An exposed β-strand poses a particular chemical problem: its backbone offers hydrogen bonds, but only to a partner that lies in register and whose side chains fit the surrounding surface. The site considered here, on the ribosomal processing cysteine protease Prp from Anaerosporobacter, combines such a strand with a neighboring helix and a polar loop. The binder is a nanobody. All structures and binding effects here are model predictions, so experiments might show something different.

Target sequence: MTRITPIKEKNKLVGFKLDGHASFRNCGYDIVCAAISCLSINMINSLQEIAHKEVDVYQGNGFVEYRLHDKPSIQSNILLESARLGYMSIAEEYPNNIEYKRK

Starting nanobody: QVQLVESGGGLVQAGGSLRLSCAASGIPVSDFEMAWYRQDPGKQRALVARIVNEYLKIYDDSVKGRFTISRDNAKNTVHLQMNSLKPEDTAVYYCNALDEHRGLDYWGQGTQVTVSS

Residues are numbered sequentially along each chain, not by an antibody scheme. In the starting model, binder Tyr55, Lys57 and Tyr59 of CDR2, with framework Asp61, form backbone hydrogen bonds along target Val55, Val57 and Gln59. Each variant is compared with the baseline, the best design so far, which is initially this nanobody.

## Variant 1: Asn53Glu/Tyr55Met

With the CDR2 edits Asn53Glu/Tyr55Met, predicted binding is greatly reduced. In the baseline, binder Asn53 grazes target Gln48, while Tyr55 lies against target Gln48, His52 and Glu54. The variant cannot be placed reliably on the target. Either the added negative charge or the lost ring could be responsible.

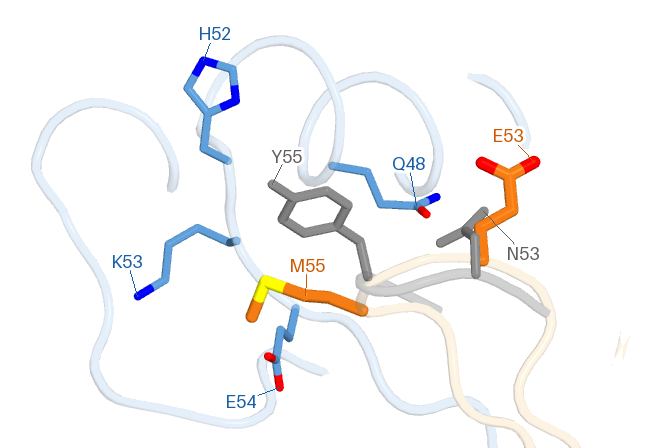
Asn53Glu/Tyr55Met laid onto the baseline pose, with old side chains gray, new ones orange, and target Gln48, His52, Lys53 and Glu54 blue. Each close-up shows one of several predicted models, with close polar atoms joined by dashes; only those that persist from model to model count as bonds in the text.

## Variant 2: Asn53Tyr

Asn53Tyr gives a much poorer predicted binder, with no dependable bound arrangement. The light contact between Asn53 and target Gln48 hardly explains so large an effect, although a bulky ring may be difficult to accommodate beside the helix.

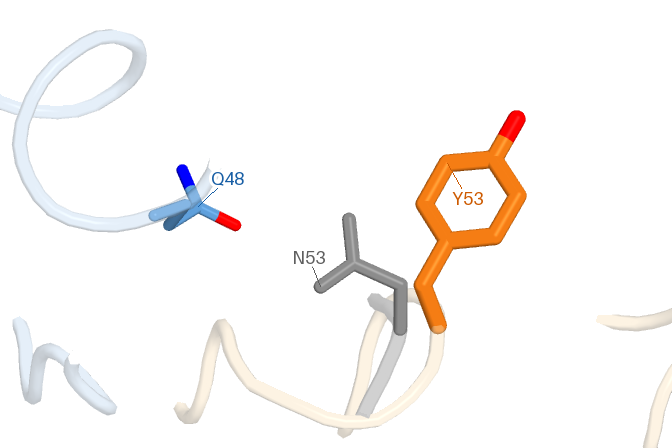
Asn53Tyr laid onto the baseline pose beside target Gln48.

## Variant 3: Leu56Tyr/Ile58Ser

Leu56Tyr/Ile58Ser, also in CDR2, is computed to be strongly unfavorable. Binder Leu56 nestles against target Ile44, Gln48 and Val55, and Ile58 rests on target Val57 and Gln59. Enlarging one aliphatic side chain while making the other small and polar plausibly spoils this fit, but the new contacts are uncertain.

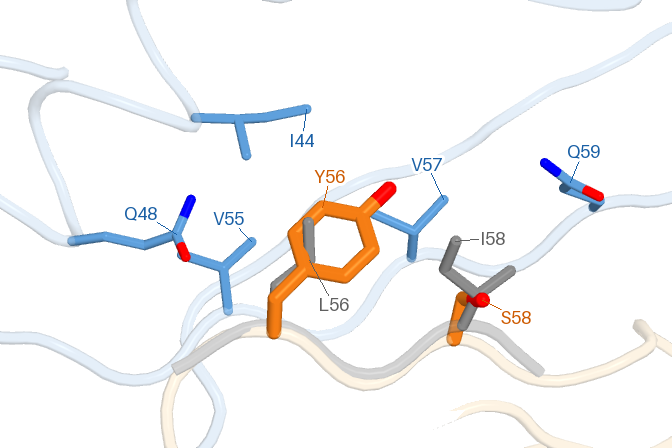
Leu56Tyr/Ile58Ser laid onto the baseline pose, with target Ile44, Gln48, Val55, Val57 and Gln59.

## Variant 4: Tyr55Phe/Tyr59Phe

Tyr55Phe/Tyr59Phe is expected to reduce affinity sharply. Binder Tyr55 meets the target's helix and loop, while Tyr59 lies against target Tyr58. Both rings remain and only their hydroxyls are removed, yet no convincing complex emerges. This pair alone cannot show which hydroxyl matters.

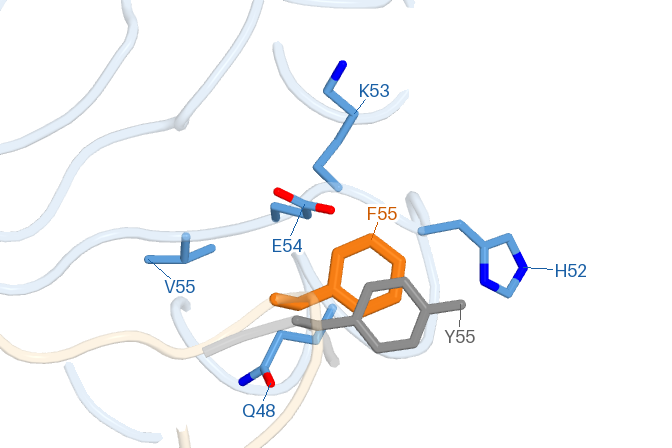
Tyr55Phe laid onto the baseline pose, with target Gln48, His52, Lys53, Glu54 and Val55.

## Variant 5: Tyr55Leu/Tyr59Phe

Predicted binding is greatly reduced by Tyr55Leu/Tyr59Phe. Leucine is shorter than tyrosine and wholly nonpolar, so it may suit target Gln48, His52 and Glu54 poorly. The accompanying edit and the lack of a reliable pose keep that reading tentative.

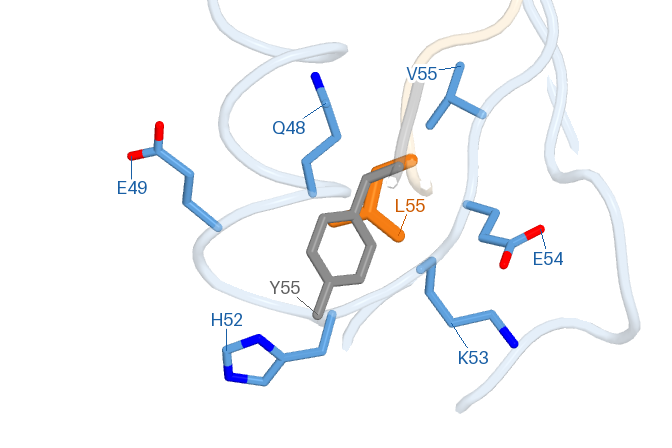
Tyr55Leu laid onto the baseline pose, with target Gln48, Glu49, His52, Lys53, Glu54 and Val55.

## Variant 6: Lys57Leu

Lys57Leu is predicted to be very harmful, and the nanobody's placement becomes uncertain. Binder Lys57 bonds to target Val55 and Val57 through its backbone, which leucine could also do, so these contacts do not explain the loss. The positive charge may complement nearby target Glu54 and Asp56.

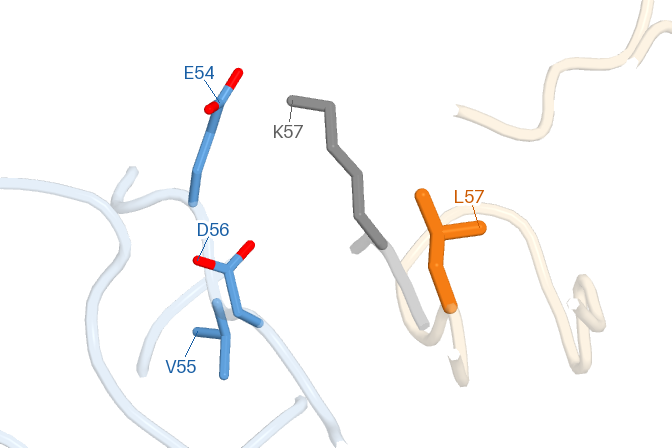
Lys57Leu with target Glu54, Val55 and Asp56.

## Variant 7: Ile58Trp

Ile58Trp yields a poorer predicted binder, though the setback is smaller than the preceding ones. The β-branched isoleucine suits a strand and fits against target Val57 and Gln59. An indole may be too large here, but its contacts cannot be assigned with confidence.

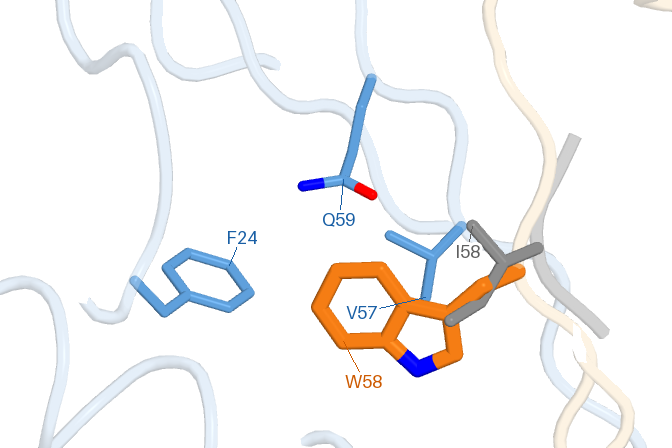
Ile58Trp with target Phe24, Val57 and Gln59.

## Variant 8: Leu56Tyr

On its own, Leu56Tyr is computed to be strongly unfavorable, so it needs no help from Ile58Ser to unsettle the complex. The space between target Ile44, Gln48 and Val55 probably accepts a compact aliphatic group more readily than a long, rigid phenol.

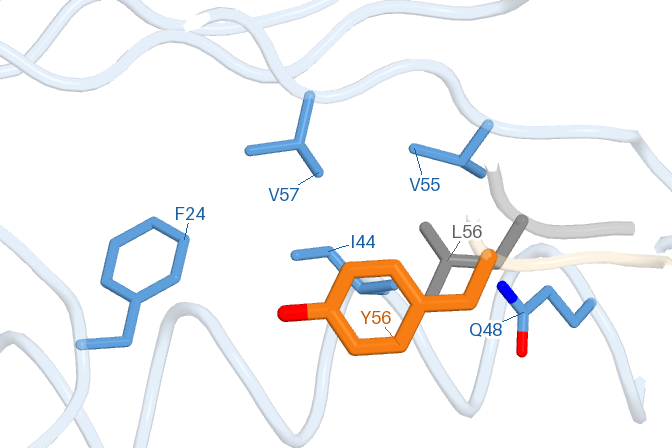
Leu56Tyr with target Phe24, Ile44, Gln48, Val55 and Val57.

## Variant 9: Tyr55Asp/Lys57Tyr

Tyr55Asp/Lys57Tyr is expected to reduce affinity greatly. The binder loses the ring that lay against the target loop, gains a carboxylate and gives up a positive charge. Repulsion from target Glu54 and Asp56 is a reasonable inference, though there is no trustworthy pose to confirm it.

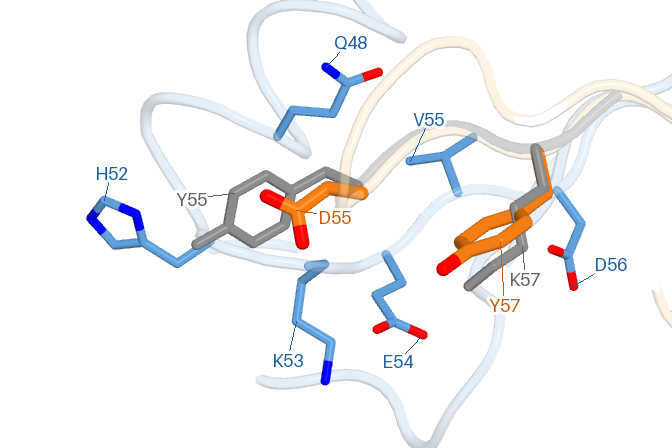
Tyr55Asp/Lys57Tyr with target Gln48, His52, Lys53, Glu54, Val55 and Asp56.

## Variant 10: Tyr59His

Tyr59His makes a much poorer predicted binder, whose position on the target is unresolved. Binder Tyr59 pairs its backbone with target Val57 and Gln59 and sets its ring against target Tyr58. The smaller, more polar imidazole may provide too little of that packing surface.

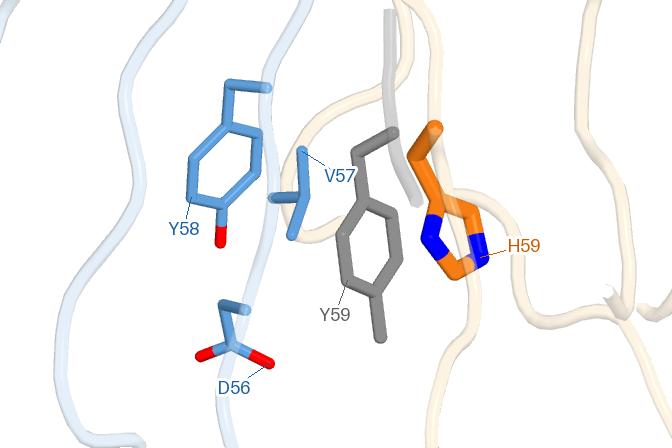
Tyr59His with target Asp56, Val57 and Tyr58.

## Variant 11: Tyr55Leu

Tyr55Leu alone is predicted to be very harmful, enough to account for the result of variant 5. Again no well-defined complex forms. The polar surface of target Gln48, His52 and Glu54 seems to call for more reach or hydrogen-bonding capacity than leucine has.

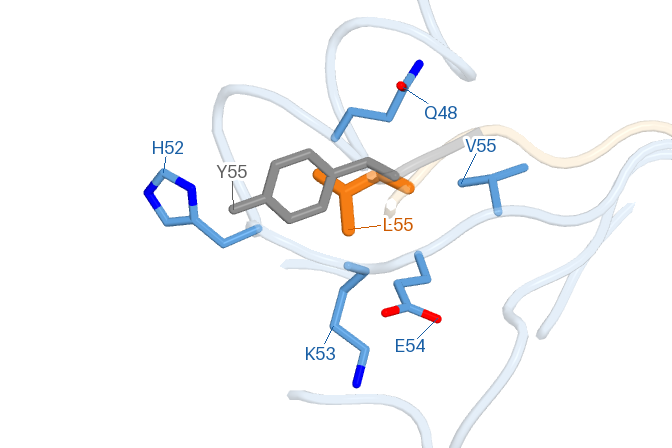
Tyr55Leu laid onto the baseline pose, with target Gln48, His52, Lys53, Glu54 and Val55.

## Variant 12: Tyr59Arg

With Tyr59Arg, predicted binding is sharply reduced. The new contacts are uncertain, but a flexible, charged chain is probably a poor substitute for a benzene ring against target Tyr58. The starting nanobody is still the baseline.

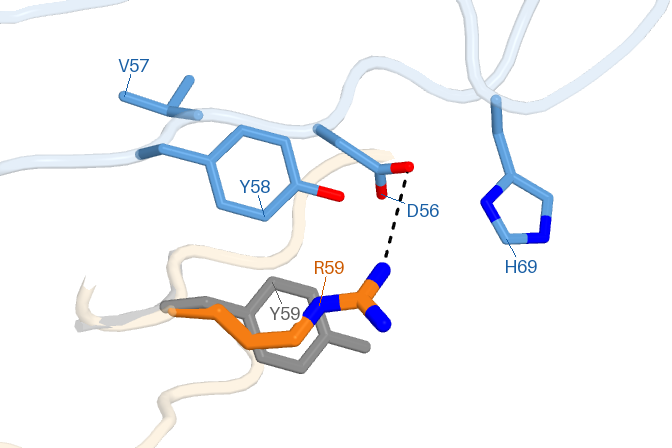
Tyr59Arg with target Asp56, Val57, Tyr58 and His69.

## Variant 13: Pro28Ile

Pro28Ile, in CDR1, is predicted to be helpful and enters the baseline. Neither proline nor isoleucine makes lasting contact with the target, so the contacts offer no explanation. Releasing proline's backbone constraint might let the loop settle differently.

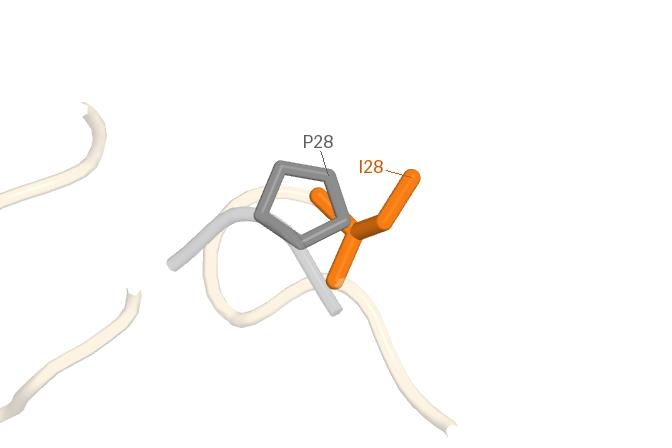
Pro28Ile, with no target residue close enough to be drawn.

## Variant 14: Glu54Leu/Leu56Arg

Added to the new baseline, the CDR2 edits Glu54Leu/Leu56Arg are computed to be strongly unfavorable. Binder residue 54 only brushes target Glu54, before and after. Binder Leu56 contacts target Ile44 and Val55 in this baseline, whereas Arg56 lies against target Ile44, Gln48 and Val57 and hydrogen-bonds to target Asn45 and Gln48. Binder Tyr55 also gains a backbone hydrogen bond to target Gln48.

Extra hydrogen bonds therefore need not improve a design. They may fail to repay the cost of bringing a charge into a partly hydrophobic spot, although Glu54Leu could also contribute.

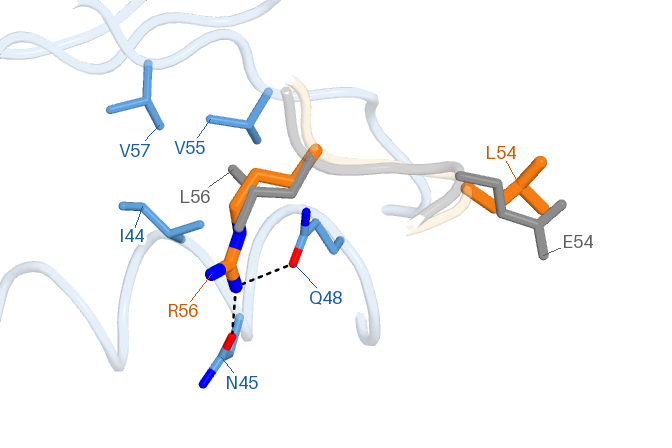
Glu54Leu/Leu56Arg with target Ile44, Asn45, Gln48, Val55 and Val57.

## Variant 15: Glu54Asp/Tyr59His

Glu54Asp/Tyr59His gives a far poorer predicted binder that cannot be positioned reliably. The first edit shortens an acidic side chain at the margin of the interface, and the second replaces the ring beside target Tyr58. Histidine is the likelier cause, given its effect alone in variant 10.

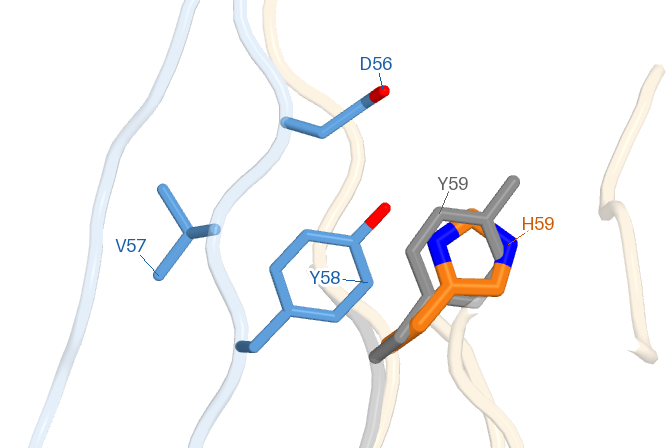
Tyr59His laid onto the baseline pose, with target Asp56, Val57 and Tyr58.

## Variant 16: Tyr55Arg/Asp99Asn

Tyr55Arg/Asp99Asn is expected to enhance affinity, and both edits join Pro28Ile in the baseline. In the preceding baseline, binder Tyr55 packs against target Gln48 alone. Arg55 keeps that contact and the backbone hydrogen bond to target Val55, and extends along target His52, Lys53 and Glu54. Its length and positive, hydrogen-donating tip plausibly suit this polar loop.

Binder residue 99, in CDR3, has no persistent target contact in either form. Removing its negative charge could still matter, so the gain belongs to the pair.

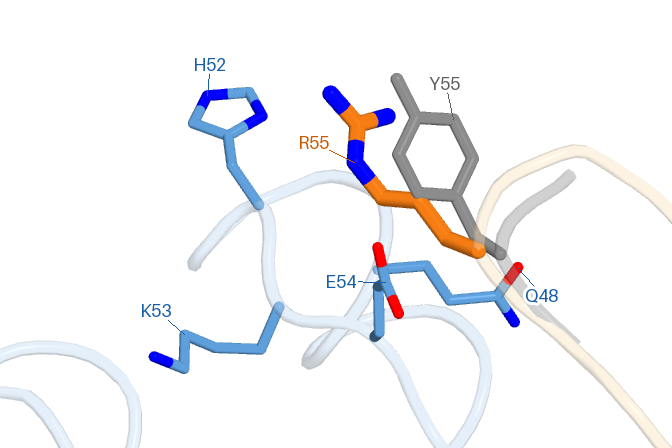
Tyr55Arg with target Gln48, His52, Lys53 and Glu54.

## Variant 17: Tyr59Phe

Tyr59Phe leaves predicted binding essentially unchanged, and the baseline keeps tyrosine. Phenylalanine preserves both the backbone hydrogen bonds to target Val57 and Gln59 and the packing against target Tyr58, so the hydroxyl appears dispensable. This points to Tyr55Phe as the problem in variant 4, although the baselines differ.

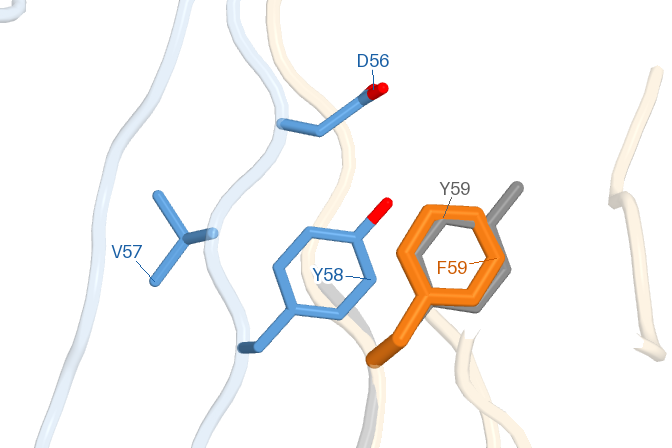
Tyr59Phe with target Asp56, Val57 and Tyr58.

## What the target favors

The best design is variant 16, which carries Pro28Ile/Tyr55Arg/Asp99Asn. It is a far better predicted binder than the starting nanobody, and its interface is modelled with confidence.

Final sequence: QVQLVESGGGLVQAGGSLRLSCAASGIIVSDFEMAWYRQDPGKQRALVARIVNERLKIYDDSVKGRFTISRDNAKNTVHLQMNSLKPEDTAVYYCNALNEHRGLDYWGQGTQVTVSS

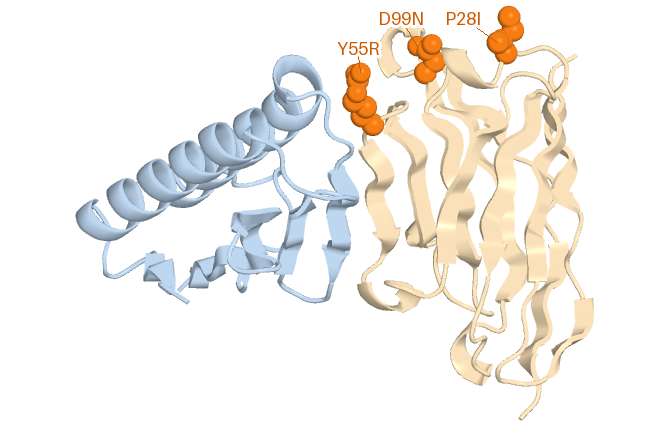
The whole final complex, with the target pale blue, the binder pale orange and side chains that differ from the start as orange spheres.

The predictions favor a binder whose residues 55, 57, 59 and 61 pair their backbone with the target strand from Val55 to Gln59. Along this segment they prefer a long side chain with a polar tip at binder position 55, arginine or tyrosine, then leucine at 56, lysine at 57, isoleucine at 58, and tyrosine or phenylalanine at 59. A small polar residue seems to suit position 53, where asparagine hydrogen-bonds to target Gln48 in the final model.

The framework extends the interface: binder Asp61 rests on target Phe63, and Lys64 lies against target Tyr58 and forms a salt bridge with target Glu65, close to the like charge of target Arg67. Neither position is varied here, so their best side chains remain unknown. Edits away from the interface can also help, as Pro28Ile suggests.

On this evidence, a design should avoid bulky rings at binder positions 53, 56 and 58, nonpolar or acidic replacements at 55, loss of the lysine at 57, histidine or arginine at 59, and probably a charge at 56.